Our target was a Cro/C1-type helix-turn-helix DNA-binding protein from Flavobacteriales: MSVFGFESEFFIRISNLFVSMTEANRKIVEFIRDEWVVPLNNNSKFAVDHNIDEKTVRRIRDDETYQIALLTIMRICHGKNITLANFFKMVGI

We started from this antibody Fv, numbered sequentially along each chain: VH: QVQLQQSAAELARPGASVKMSCKASGYTFTNYLMHWIKQRPGQGLEWIGYINPETGNTEYNQKFRDKTTLTADKSSSTAYMQLSSLTSEDSAVYYCARSFMGLPFINYWGQGTLVTVSA VL: QAVVTQESALTTSPGETVTLTCRSSTGAVTTSNDANWVQEKPDHLFTGLIGGTNYRMPGVPARFSGSLIGDKAALTITGAQTEDEAIYFCALRYGNHLVFGGGTKLTVL

The site was mostly helical, taking in the target's K27 to P39 stretch and its I82 to G92 stretch. It offered charged side chains, such as K27 and E35, alongside hydrophobic ones, such as F31, I82 and M90. Every structure and outcome here came from computation, not experiment. Binder residues are marked VH or VL, and the starting Fv was our first lead.

## Mutant 1

With VH F100V, the binder was predicted to grip the target far more loosely than the current lead. This CDR-H3 phenylalanine had rested against target F31, E35 and M90. The mutant had no reliable pose, but valine was probably too short to span that surface.

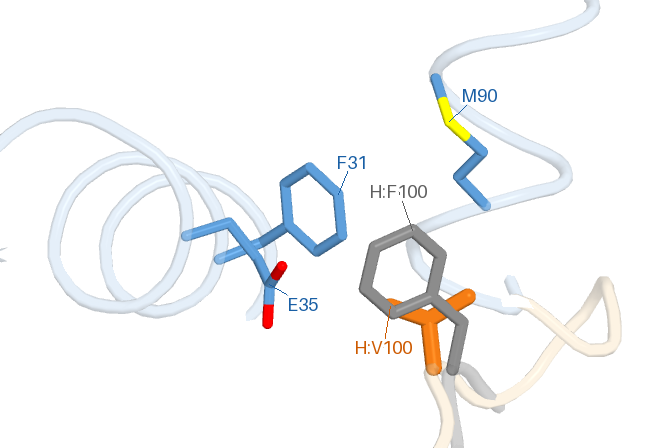
VH F100V near target F31, E35 and M90, with the old side chain gray, the new one orange and target residues blue. Throughout, dashed lines are the polar contacts of just the one model drawn; a bond that most other predictions lack is treated as absent in the text.

## Mutant 2

Following VH L103H + VL Y55S + VL P58L, predicted binding was severely impaired. VH L103 had lain against target K89 and M90, VL Y55 against I82 and M90, and VL P58 against E35. No dependable pose emerged, and we couldn't separate the mutations' effects.

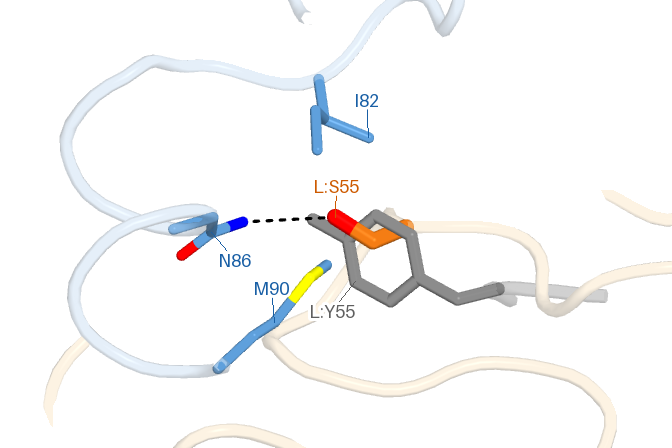
VL Y55S with target I82, N86 and M90.

## Mutant 3

VH F100P left the modelled hold looser, with the pose uncertain. Like valine, proline lacks a broad aromatic face, which suggested that target F31, E35 and M90 suited a large ring.

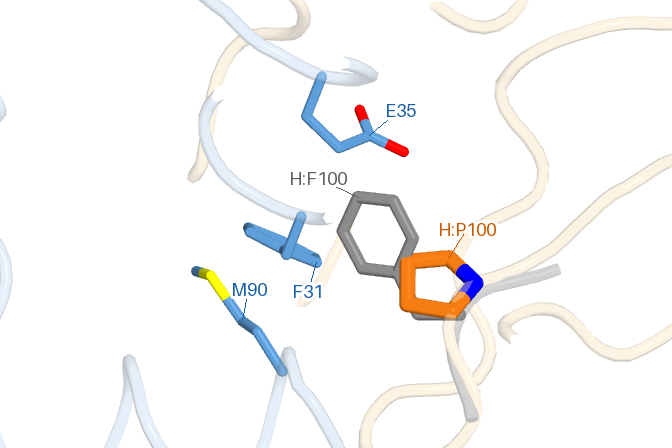
VH F100P beside target F31, E35 and M90.

## Mutant 4

The VH Y32R + VH M101K + VL D34Y mutant was predicted to associate far more readily, and became the current lead. In CDR-H1, VH Y32 had touched and hydrogen-bonded to target E35. Arginine instead formed a salt bridge there and leaned on F31, plausibly suiting an acid beside an aromatic ring. VL Y55 also gained a hydrogen bond to E35.

VH K101 traded methionine's contact with target G92 for a position near the like-charged K27, while VL Y34 grazed K89, where aspartate had made no steady contact. No single mutation could take the credit.

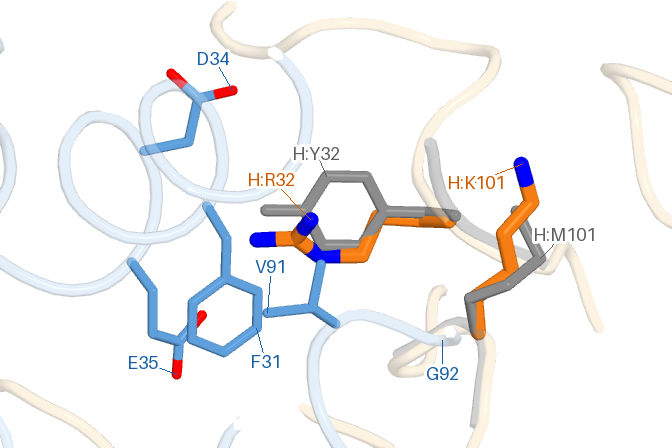
VH M101K and VH Y32R with target F31, D34, E35, V91 and G92.

## Mutant 5

Predicted affinity for VH R98S + VH K101Q + VL Y55M fell sharply, and no pose was trustworthy. The mutations removed the charge near target K27, but also VH R98's salt bridge to E35 and the tyrosine that hydrogen-bonded to E35 and W36. Their shares of the loss were unclear.

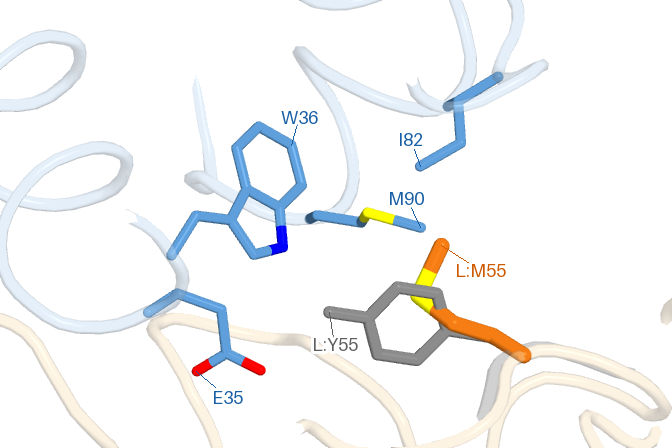
VL Y55M laid onto the earlier design's pose, with target E35, W36, I82 and M90.

## Mutant 6

Once VH E54S was made, the computed grip was much weaker. This CDR-H2 glutamate had formed a salt bridge with target K27. The new pose was unresolved, but serine offered neither the charge nor the reach.

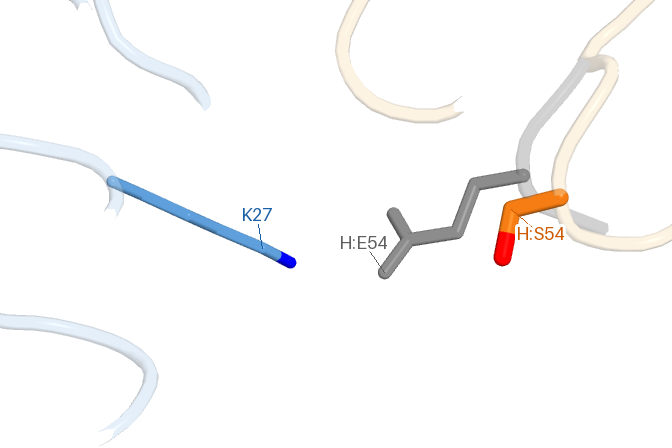
VH E54S superimposed on the earlier design's pose, near target K27.

## Mutant 7

Following VL Y55H, the complex showed greatly impaired predicted binding. Histidine at this CDR-L2 position kept contact with target I82, but lost M90 and the hydrogen bonds to E35 and W36, perhaps through its shorter reach. Target E35 also lost its packing with VL P58 and gained packing with VH R32.

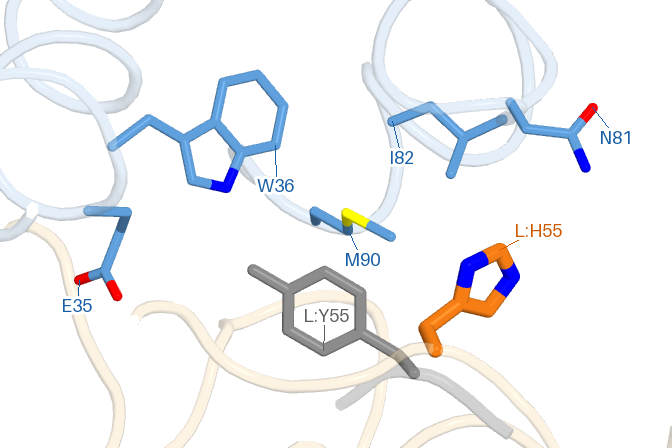
VL Y55H among target E35, W36, N81, I82 and M90.

## Mutant 8

VH E54D + VH G102D + VL Y55F left the predicted hold far looser, without a credible pose. Together they shortened the acid facing target K27, put a charge where glycine had skimmed K89, M90 and G92, and removed the tyrosine's hydroxyl. Any of these might have mattered.

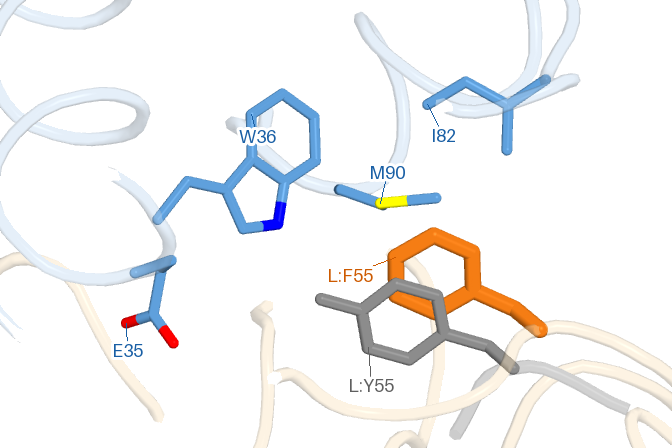
VL Y55F with target E35, W36, I82 and M90.

## Mutant 9

The VH E54Q mutant was computed to associate much less readily, and couldn't be placed with confidence. Glutamine is about as long as glutamate but neutral. Taken with serine, it implied that target K27 wanted a negative partner.

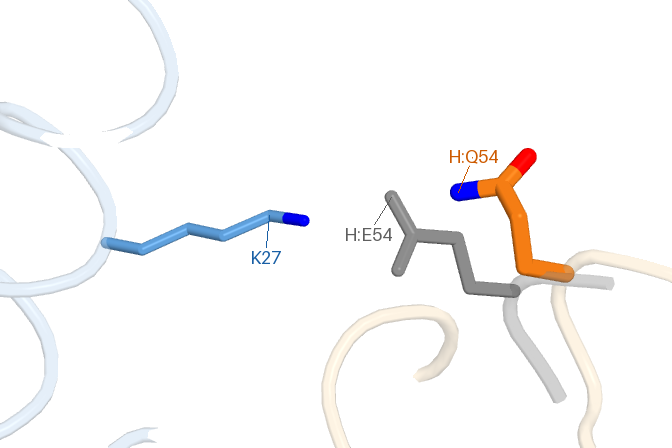
VH E54Q laid onto the earlier design's pose, beside target K27.

## Mutant 10

Predicted affinity for VL Y55M alone dropped steeply. Methionine still sat against target I82 and M90, but the hydrogen bonds to E35 and W36 vanished, and packing on E35 again passed from VL P58 to VH R32. Hydrophobic contact apparently wasn't enough.

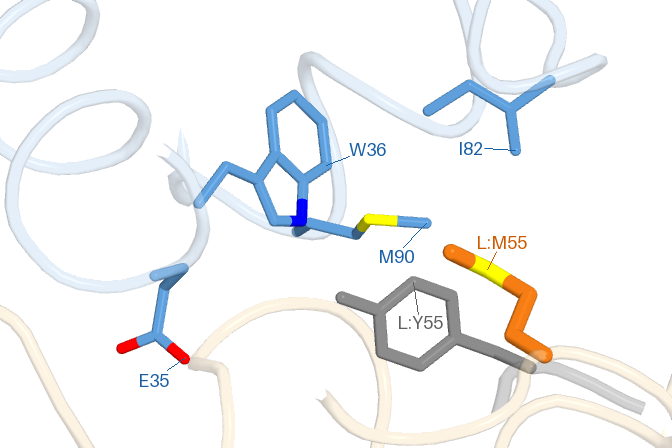
VL Y55M near target E35, W36, I82 and M90.

## Mutant 11

With VH F105Y, the binder was expected to grip more tightly, and this became the current lead. Both rings at this CDR-H3 position lay against target M90. The added hydroxyl made no evident new bond to the target, so the contacts didn't explain the gain.

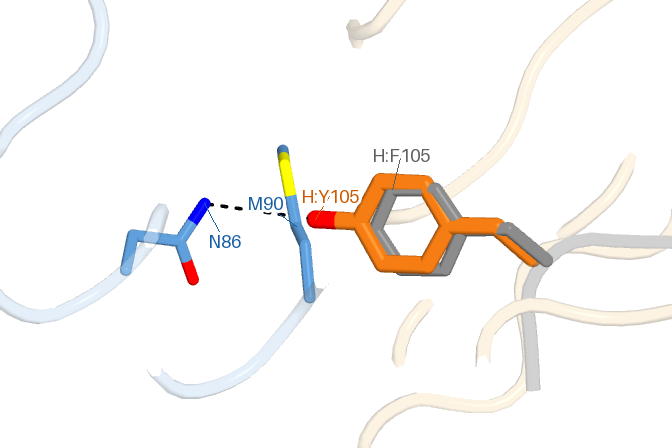
VH F105Y beside target N86 and M90.

## Mutant 12

Following VH L103G, modelled binding was about unchanged, and we kept the current lead. Leucine had touched target K89 and M90, whereas glycine made no steady contact. That packing seemed dispensable, or perhaps loop flexibility made up for it.

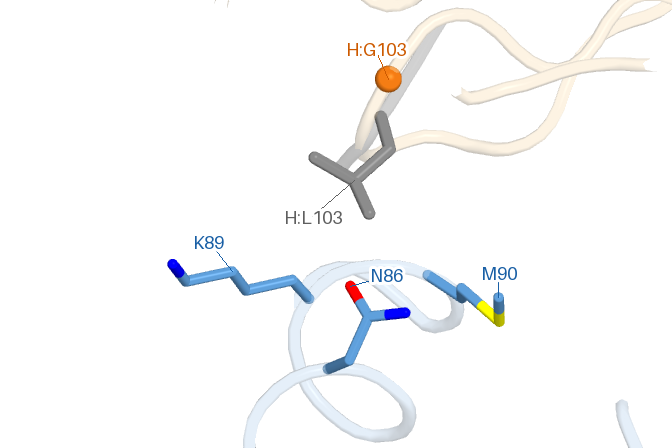
VH L103G with target N86, K89 and M90.

## Mutant 13

VL Y55F by itself left the computed hold much looser. Phenylalanine nestled against target W36, I82 and M90, but couldn't hydrogen-bond to E35 or W36. VH Q1 picked up target V38, and packing on E35 shifted from VL P58 to VH R32. Since only the hydroxyl was removed, this was our clearest sign that its bonds mattered.

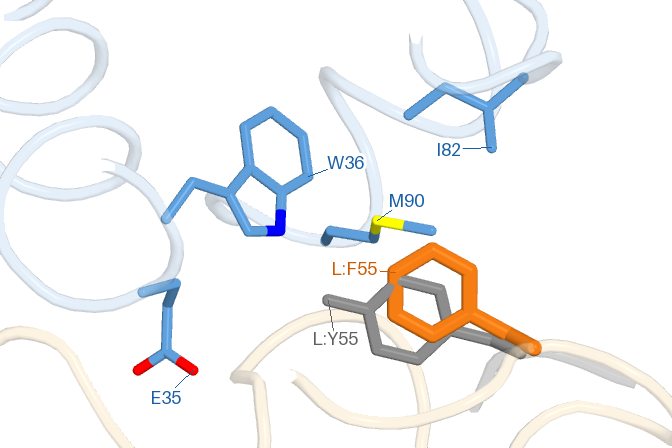
VL Y55F among target E35, W36, I82 and M90.

## Mutant 14

The VH G102L mutant was predicted to associate less readily. In the current lead, this glycine's backbone hydrogen-bonded to the backbone of target K89. Leucine replaced that bond with packing on K89 and G92, suggesting that a side chain hindered the loop's close approach.

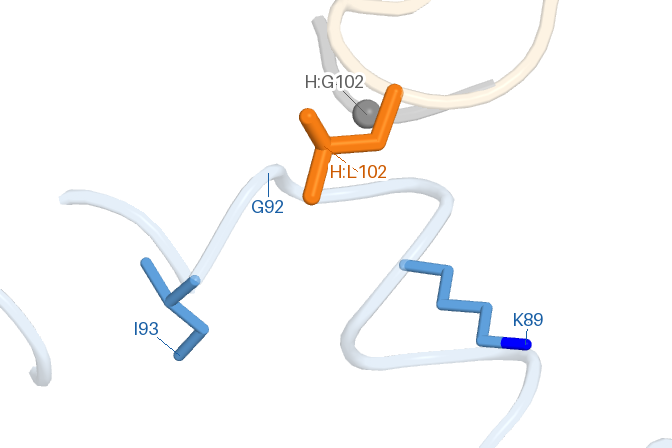
VH G102L near target K89, G92 and I93.

## Mutant 15

Predicted affinity for VH R98Y went far down. Arginine, at the base of CDR-H3, had formed a salt bridge with target E35, which tyrosine only brushed. VH Y105 also lost its contact with M90, so the ring may have disturbed the loop besides removing the charge.

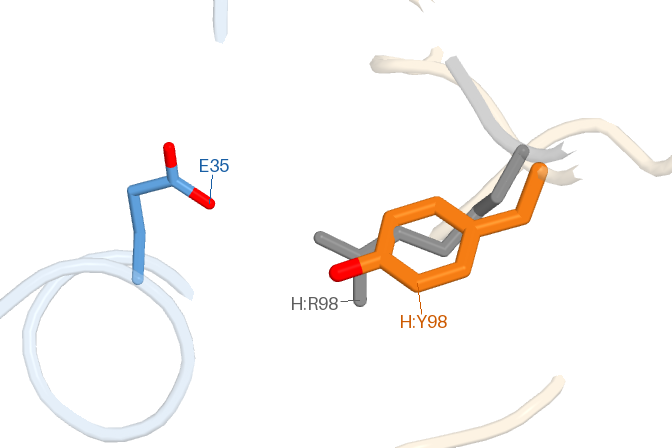
VH R98Y beside target E35.

## Mutant 16

Once VH R98S was made on its own, the modelled grip was looser. Serine had no steady target contact, and VH R32 came away from target F31. Both replacements thus pointed to a need for positive charge facing E35.

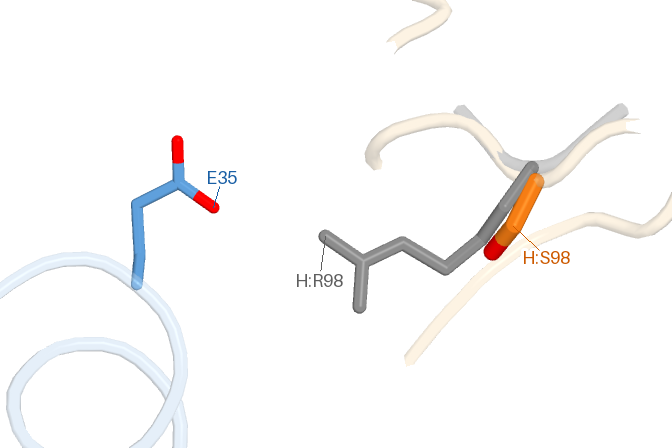
VH R98S with target E35.

## Mutant 17

Following VH L103T, predicted binding was impaired. Threonine kept contact with target K89 and lost M90. Yet glycine had lost both at no apparent cost, so the contacts didn't account for this. Threonine's branching near the backbone may have suited the loop poorly.

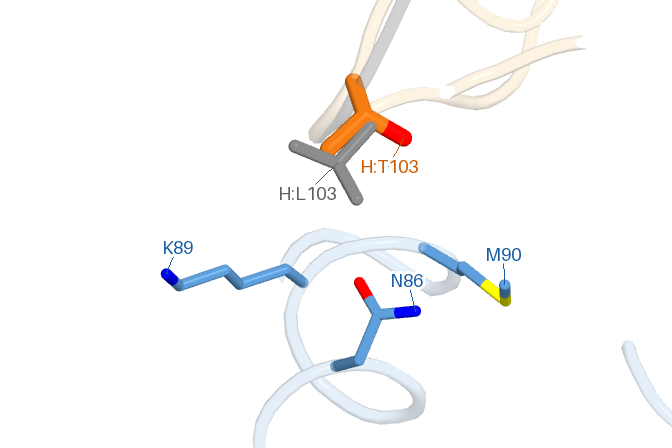
VH L103T near target N86, K89 and M90.

## Mutant 18

VL R93W left the predicted hold tighter, and was carried forward. Neither arginine nor tryptophan at this CDR-L3 position touched the target steadily. Any benefit was presumably indirect, perhaps through support of neighboring loops.

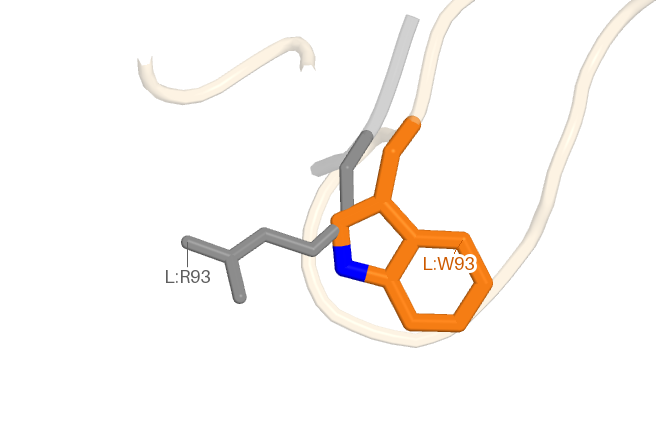
VL R93W, with no target residue close enough to be drawn.

## What the target wanted

The best design carried VH Y32R + VH M101K + VH F105Y + VL D34Y + VL R93W. It had a confidently modelled interface and was predicted to bind far better than the start.

Its sequence was: VH: QVQLQQSAAELARPGASVKMSCKASGYTFTNRLMHWIKQRPGQGLEWIGYINPETGNTEYNQKFRDKTTLTADKSSSTAYMQLSSLTSEDSAVYYCARSFKGLPYINYWGQGTLVTVSA VL: QAVVTQESALTTSPGETVTLTCRSSTGAVTTSNYANWVQEKPDHLFTGLIGGTNYRMPGVPARFSGSLIGDKAALTITGAQTEDEAIYFCALWYGNHLVFGGGTKLTVL

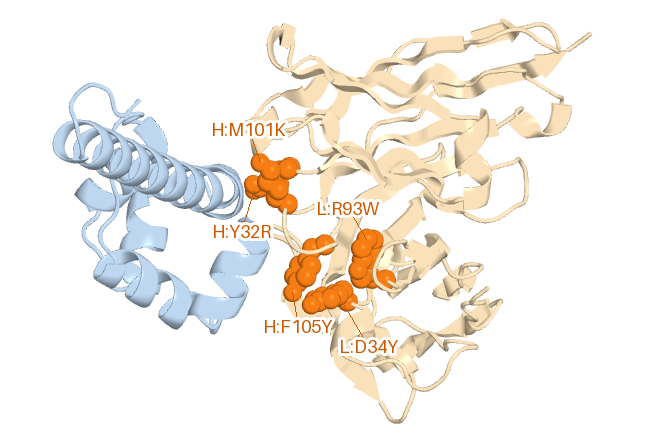
The whole final complex, with the target pale blue, the binder pale orange and side chains that differ from the start as orange spheres.

The predictions favored surrounding target E35 with positive and hydrogen-bonding partners: VH R98, VL Y55, VH N107 and VH R32, the last introduced only in combination. Target K27 called for an acid, supplied by VH E54. Around target M90, they favored aromatic rings: phenylalanine at VH 100, tyrosine at VH 105, and tyrosine at VL 55, where both packing and the hydroxyl appeared useful.

They also preferred glycine at VH 102, leucine or glycine at VH 103, and tryptophan at VL 93, away from the target. VH Y27, T28 and N31 contacted target E30, R33 and D34, but were never varied.

The changes to avoid, by these predictions, were neutralizing VH E54 or R98, shrinking VH F100, removing VL Y55's hydroxyl, adding bulk at VH 102, and placing threonine at VH 103.